# Side-chain swaps in a minibinder against a peptidyl-prolyl isomerase

An arginine, next to a tyrosine on a target loop, marked one side of the site. The target was a peptidyl-prolyl cis-trans isomerase from the Bacteroidota/Chlorobiota group, and the binder a 90-residue helical minibinder. All structures and binding outcomes here were computed, not measured.

Target sequence: MKKLTLFLLFATFVLIACRTSKVEKEEKWITTPSGLQFRDIIEGKGEMPKPRQKVTINFIMKLEDGTVIEDTYKSGIPMSFVLGNKDAIEGLEEGVATMRVGGRRVLMVPPELGFGGHSYRGIPPNSKLIIEVELMKIE

Starting binder: MRRAERRLRRFFRDVVEDEREAEENGRSPAELEDRLYDRFEDLERAFDDDDDDDDDDDARRKVRQLRSMIYIFPYKSFLRFLRRLFRRLQ

Here is the predicted structure of the unmutated complex.
């Protein structure tokens, strides 16, 4: 009796976890008016950046086929830039603007919000970029 | 001046001169971008080949930072950043 009850609870929990993971994956993806798509891996608990603040991030950039283009975790040096200064590609600026410190997010950046029709050191023209970004701090 | 700092200053000067030459000679933006990437790749190799030069740790950090930036900043924004960094090194 107890073993069967525990097995059914465990099986139900596994099914719910599997369905929740699948639904969570689909429901967590947000498409903004610009065409940027993003999904939070970890929702940050800290402050949200304001325009003209300097943000510091870690990121991993990939092509759709999984080719890793750059990985700041490997280099050990986070990147900083000023939000709203049009210094970074548009998809990254938009994607970071609504993060909170401590958050991790996956961005699917369409070409028009990235490098467009330009070839860029191992990035073919009209490439979608997949960027996993962590917001480390705001200054 | 340390060897690493001289390599960085030369890189910055060469990139700026490439842009001026491209404006004067009508070089395509794609050719200019390719030259930038070739020069940066050469810079990275030069820093990887310098064994046991501990005085270059700050310069190596800057090169790794520039590598990350070259993939996030559009070409013109990257050049603007390079010029600001170059002024700080003077």
């Amino acid at each position: 009796m107890k073993k069967l009850t525990l097995f059914l609870l465990f099986a139900t929990f596994v099914l719910i976890a599997c369905r929740t993971s699948k639904v969570e994956k689909e429901e967590k993806w947000i498409t903004t008016p610009s065409g940027l798509q993003f999904r939070d891996i970890i929702e940050g608990k800290g402050e949200m950046p304001k325009p003209r603040q300097k943000v510091t991030i870690n990121f991993i950039m990939k092509l759709e086929d999984g080719t890793v283009i750059e990985d700041t975790y490997k280099s050990g040096i986070p990147m900083s830039f000023v939000l709203g200064n049009k210094d970074a590609i548009e998809g990254l600026e938009e994607g970071v603007a609504t993060m909170r410190v401590g958050g991790r997010r996956v961005l699917m950046v369409p070409p028009e919000l990235g490098f467009g029709g330009h070839s860029y050191r191992g990035i073919p023209p009209n490439s979608k970029l997949i960027i996993e970004v962590e917001l480390m701090k705001i200054e | 001046m340390r060897r690493a700092e001289r390599r960085l200053r030369r890189f910055f000067r060469d990139v700026v001169e490439d842009e001026r030459e491209a404006e004067e000679n009508g070089r395509s933006p794609a050719e200019l971008e390719d030259r930038l990437y070739d020069r940066f790749e050469d810079l990275e190799r030069a820093f990887d080949d310098d064994d046991d030069d501990d005085d270059d740790d700050d310069a190596r950090r800057k090169v790794r930072q520039l590598r990350s930036m070259i993939y996030i900043f559009p070409y013109k924004s990257f050049l603007r950043f390079l010029r600001r960094l170059f002024r700080r090194l003077q």

Besides R121 and Y120, the target offered hydrophobic strand residues, including F59 and M79, and the acids E70 and D87. Each variant was built on the incumbent, the best design so far, and its swaps were kept only if it beat that design.

## Variant 1: I70->V, P74->T

With I70->V and P74->T, the binder's predicted hold on the target tightened. In helix 3, V70 kept the backbone hydrogen bond to target Y120 and added contact with R121. In the following loop, T74 traded proline's packing against target A88 and I89 for a backbone hydrogen bond with D87. Threonine has the amide hydrogen that proline lacks, a plausible advantage, though neither swap was isolated. Both were kept.

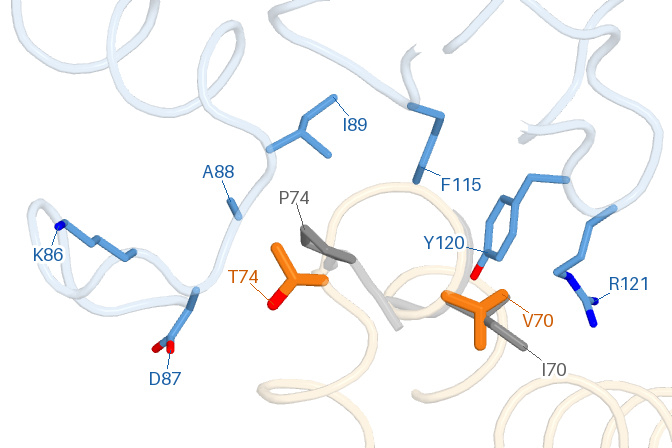
P74->T and I70->V, with old side chains gray, new ones orange, and target residues including D87, Y120 and R121 blue. Throughout, dashed lines are the polar contacts of just the one model drawn; the description keeps to bonds found in a majority of the models.

## Variant 2: Y37->A, F40->M, T74->P

In the Y37->A, F40->M and T74->P variant, the modelled interaction was weakened. On helix 2, A37 gave up tyrosine's hydrogen bond and packing with target Y120 and lay against R121, as did M40. Restoring proline removed the backbone bond to target D87. Either loss could have mattered.

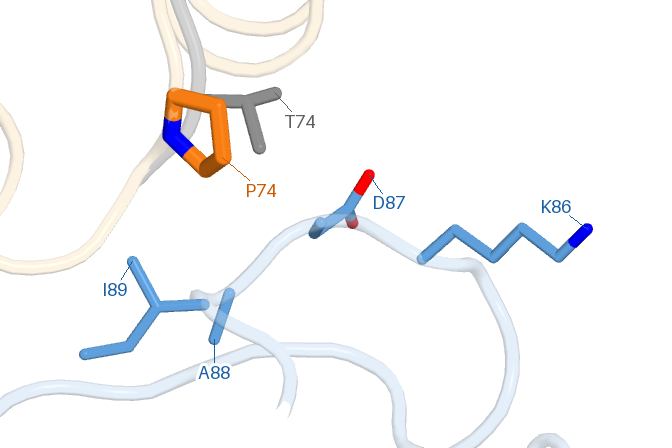
T74->P beside target K86, D87, A88 and I89.

## Variant 3: Y71->H, S77->K

With Y71->H and S77->K, predicted binding went down sharply. No reliable complex emerged. Binder Y71 had nestled among target M61, I69, E70, R121 and I123, a space that the smaller, more polar histidine may have filled poorly. Lysine replaced a compact helix 4 serine that had hydrogen-bonded to target D87.

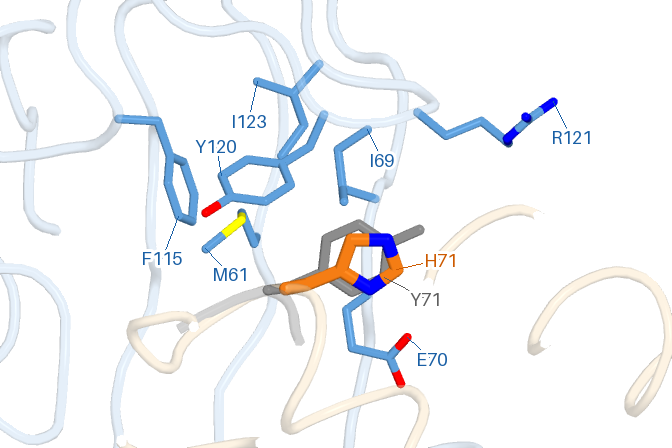
Y71->H among target M61, I69, E70, R121 and I123.

## Variant 4: I72->Y, F73->R, R80->Q

For I72->Y, F73->R and R80->Q, the computed affinity declined steeply, and the binder's placement became uncertain. Binder I72 had rested on target F59, M79 and L92, and binder F73 on target M79, F81 and D87. Extra bulk and charge probably suited this largely greasy surface badly, while glutamine could not reproduce binder R80's salt bridge to target D87.

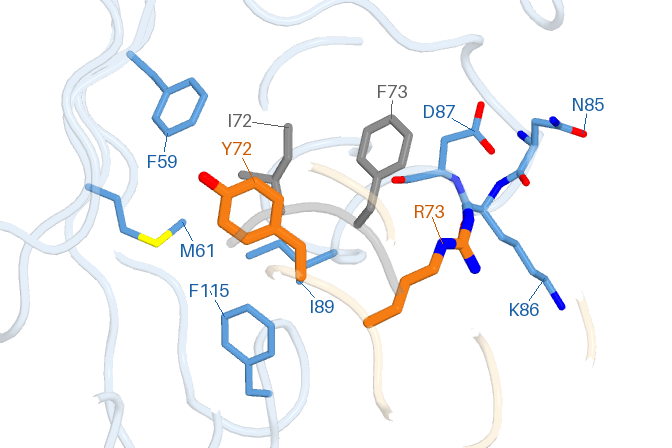
I72->Y and F73->R near target F59, M61, D87 and I89.

## Variant 5: Q65->K, S77->A

With Q65->K and S77->A, the modelled hold tightened. K65 in helix 3 kept contact with target I77 and also reached M79, perhaps through its long hydrocarbon stem. A77 stayed against target D87 without serine's hydrogen bond, while binder T74 gained a bond to that residue's backbone. Both swaps entered the incumbent, their separate shares unknown.

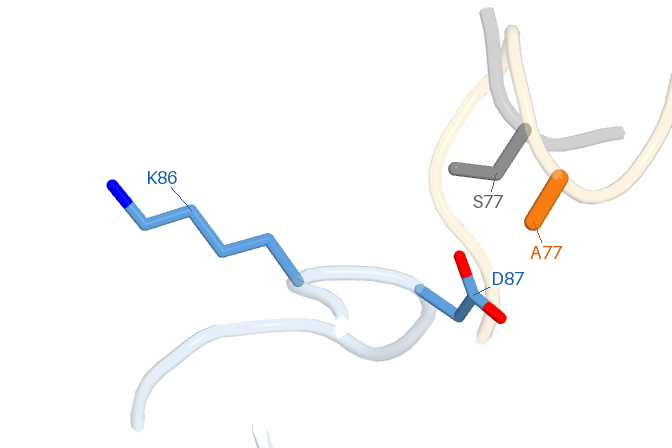
S77->A beside target K86 and D87.

## Variant 6: E41->D, I72->V

In the E41->D and I72->V variant, the predicted interaction was weakened. On helix 2, D41 formed a salt bridge with target R121, which glutamate had only grazed. V72 retained isoleucine's contacts with target F59, M79, L92 and I89. The contacts did not explain the decline, although valine, one carbon smaller, may have fitted less snugly.

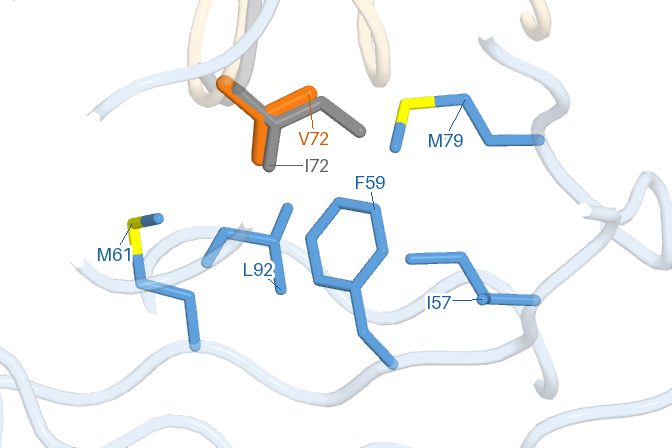
I72->V among target F59, M79 and L92.

## Variant 7: E33->R, Y37->A

Computed binding fell a long way with E33->R and Y37->A. Binder E33 had lacked a steady partner, whereas R33 lay against target F115 and Y120. A37 kept contact with target Y120 and added R121. These gains left the drop unexplained; one possibility was that replacing an acid with a base near target R121 was unfavorable.

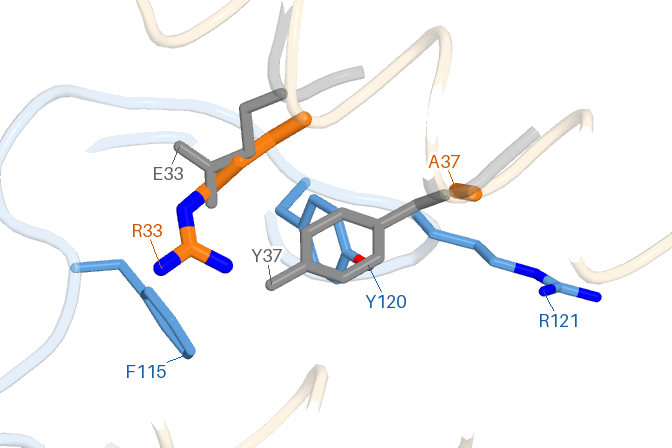
Y37->A and E33->R near target F115, Y120 and R121, with the old binder laid onto the new pose.

## Variant 8: E41->R, F73->M, R80->K

For E41->R, F73->M and R80->K, the expected affinity declined greatly. M73 touched target D87 instead of F81 and A88, and K80 lost the salt bridge to target D87 despite keeping its charge. R41 found no stable partner and may have repelled target R121, which lost its salt bridge with binder E44 and its packing with binder F40.

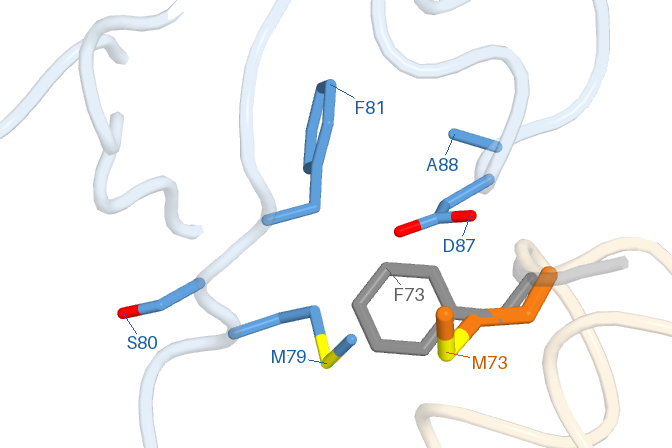
F73->M near target M79, F81, D87 and A88.

## Variant 9: F40->Q, K65->Y, I72->Y

With F40->Q, K65->Y and I72->Y, the predicted hold loosened drastically, leaving no dependable pose. Binder F40 had leaned on target R121, and binder K65 on target I77 and M79. Tyrosine at binder position 72 again accompanied a collapse, suggesting crowding against target F59, M79 and L92, though other swaps were present each time.

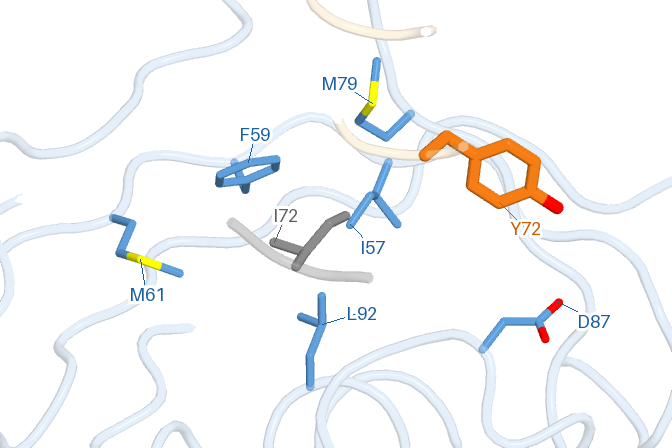
I72->Y among target F59, M79 and L92, with the variant laid onto the earlier pose.

## Variant 10: R9->E, T74->I

In the R9->E and T74->I variant, the computed interaction was greatly weakened, and no binding mode could be trusted. R9, in helix 1, had made no lasting target contact. T74 had hydrogen-bonded to the backbone of target D87 through both its main chain and its hydroxyl, a group that isoleucine lacks.

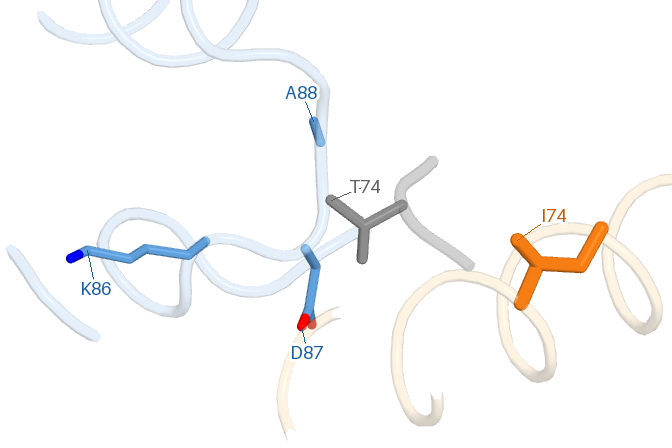
T74->I by target K86, D87 and A88, overlaid on the earlier pose.

## Variant 11: E33->R, T74->I

Predicted binding plunged with E33->R and T74->I, again without a settled complex. Binder E33 had no regular target partner, so the lost threonine hydroxyl beside target D87 was a natural suspect. However, E33->R had also appeared in an earlier large decline.

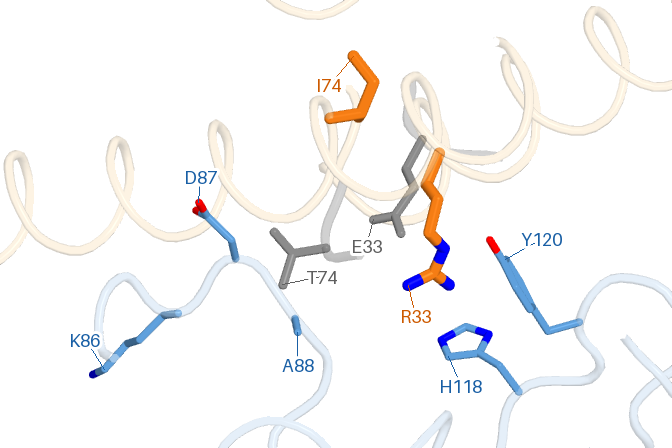
T74->I and E33->R with target D87, H118 and Y120, superposed on the earlier pose.

## Variant 12: A30->P, T74->I

For A30->P and T74->I, the modelled affinity declined severely, and the new contacts could not be established. A30 had not steadily touched the target, but proline could have distorted helix 2. The recurrence of T74->I pointed more strongly to a need for polarity beside target D87.

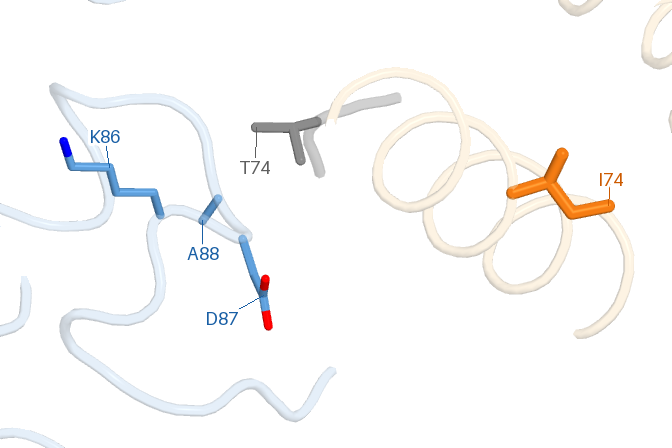
T74->I near target K86, D87 and A88, placed on the earlier pose.

## Variant 13: F40->Y, E44->D, V70->I

With F40->Y, E44->D and V70->I, the computed hold loosened greatly. Y40 still lay against target R121, but D44 lost its salt bridge to that arginine, probably because aspartate was too short. Binder I70 kept its backbone bond to target Y120 while shifting its packing from R121 to Y120. Poorer engagement of the arginine was a plausible cause.

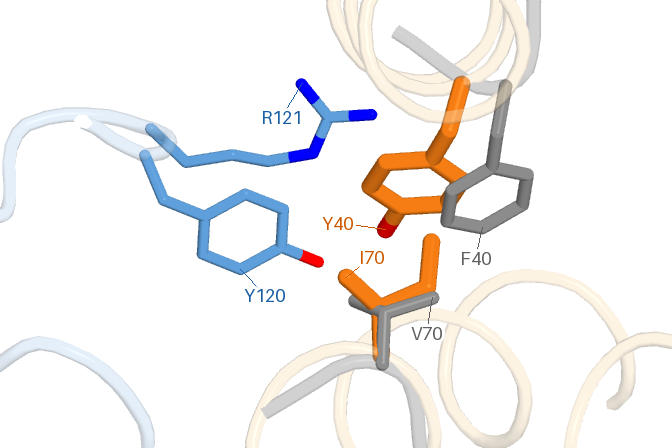
V70->I and F40->Y beside target Y120 and R121.

## Variant 14: E41->A, R67->A, R80->L

In the E41->A, R67->A and R80->L variant, the predicted interaction was much weakened, with no credible docking. E41 had only brushed target R121, but binder R67 and R80 had formed salt bridges with target E70 and D87, respectively. Removing those complementary charges likely contributed.

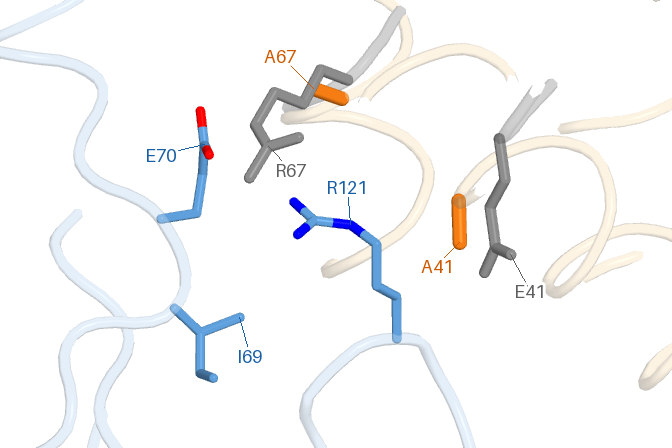
R67->A and E41->A near target I69, E70 and R121.

## Variant 15: Y37->A, F40->M, E41->D

Modelled binding went up with Y37->A, F40->M and E41->D. A37 touched target R121 as well as Y120, M40 preserved the packing against R121, and D41 turned a glancing contact with it into a salt bridge. Elsewhere, binder F81 met target D87.

All three swaps were kept. Each had appeared in a losing variant, suggesting either that their earlier companions (T74->P, I72->V, E33->R) had done the harm or that these helix 2 changes worked best together.

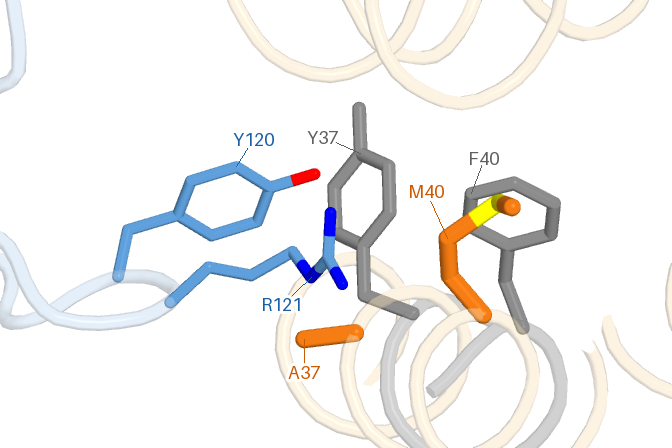
Y37->A and F40->M against target Y120 and R121.

## Variant 16: R2->T, T74->I

For R2->T and T74->I, the predicted affinity declined heavily, and the pose was unresolved. R2, near the binder's N terminus, had made no consistent target contact. Losing threonine's hydroxyl bond to target D87 was once more the simplest reading.

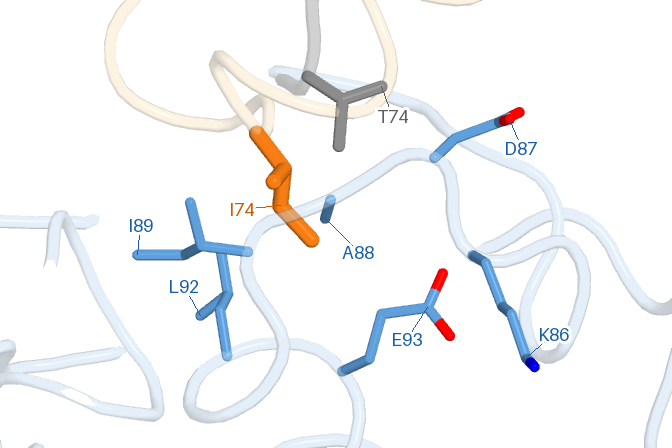
T74->I near target K86, D87, A88 and I89, fitted onto the earlier pose.

## Variant 17: E33->P, L36->Y, A77->K

With E33->P, L36->Y and A77->K, the expected hold loosened sharply, and no convincing complex formed. In the incumbent, E33 had rested against target Y120 and L36 had skimmed it; proline and a larger ring may have disturbed that stretch of helix. Lysine at binder position 77 again accompanied a large loss, hinting that space beside target D87 mattered more than opposite charge.

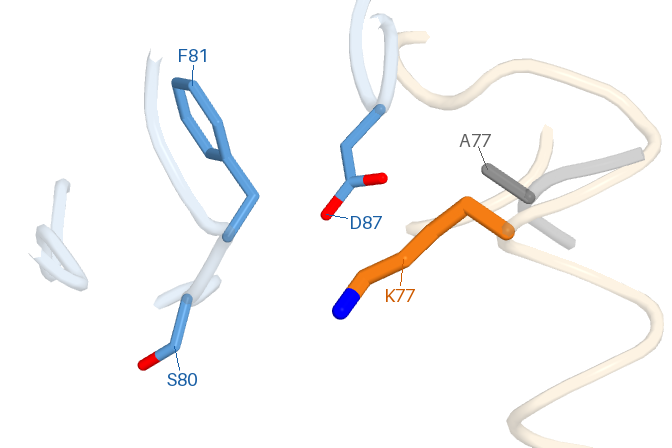
A77->K beside target S80, F81 and D87.

## Variant 18: R64->N, R67->H

In the R64->N and R67->H variant, the computed interaction was severely weakened. N64 lost arginine's packing and hydrogen bond with target S75 and scarcely reached I77. H67 made a hydrogen bond to target E70 in place of a salt bridge. These helix 3 positions appeared to benefit from arginine's reach or charge, though their effects were not separated.

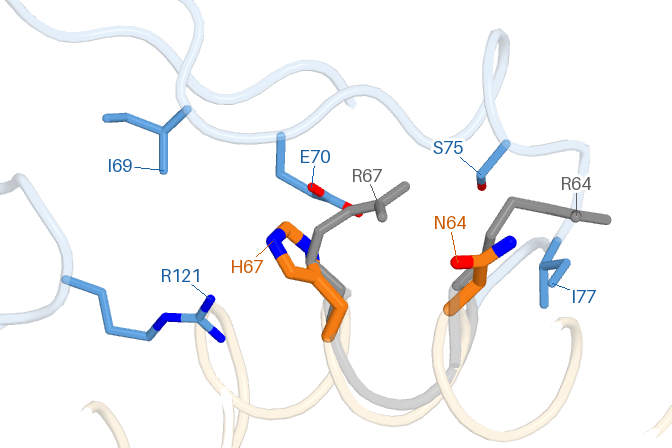
R67->H and R64->N near target E70, S75 and I77.

## The final design

Variant 15 was the best overall, predicted to bind far better than the start. It carried Y37->A, F40->M, E41->D, Q65->K, I70->V, P74->T and S77->A.

Final binder: MRRAERRLRRFFRDVVEDEREAEENGRSPAELEDRLADRMDDLERAFDDDDDDDDDDDARRKVRKLRSMVYIFTYKAFLRFLRRLFRRLQ

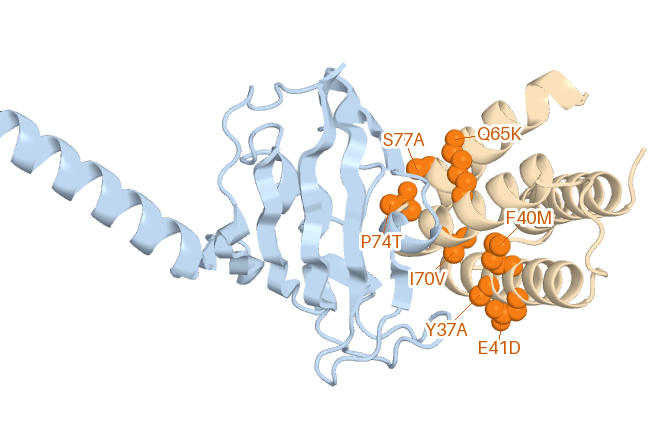
The whole final complex, with the target pale blue, the binder pale orange, and side chains changed from the start as orange spheres.

## What this target wanted from a binder

The predictions favored a hydrophobic center: binder Y71 against target M61, I69 and I123, binder I72 against target F59, M79 and L92, and binder F73 against target F81 and A88. Around target D87, they favored a hydrogen-bonding threonine at binder position 74, a small residue at 77 and arginine at 80.

Target R121 was best served by nonpolar packing from binder A37, M40 and V70, with salt bridges from D41 and the longer E44. Along helix 3, the long side chains of R64, K65 and R67 reached target S75, I77 and E70, respectively.

Because swaps always came in groups, preferences at single positions remained inferences. Within that limit, the predictions argued against resizing binder I72, replacing the rings at 71 and 73, placing isoleucine at 74 or lysine at 77, shortening E44 or the interface arginines, and introducing proline or positive charge into helix 2 near the target's arginine loop.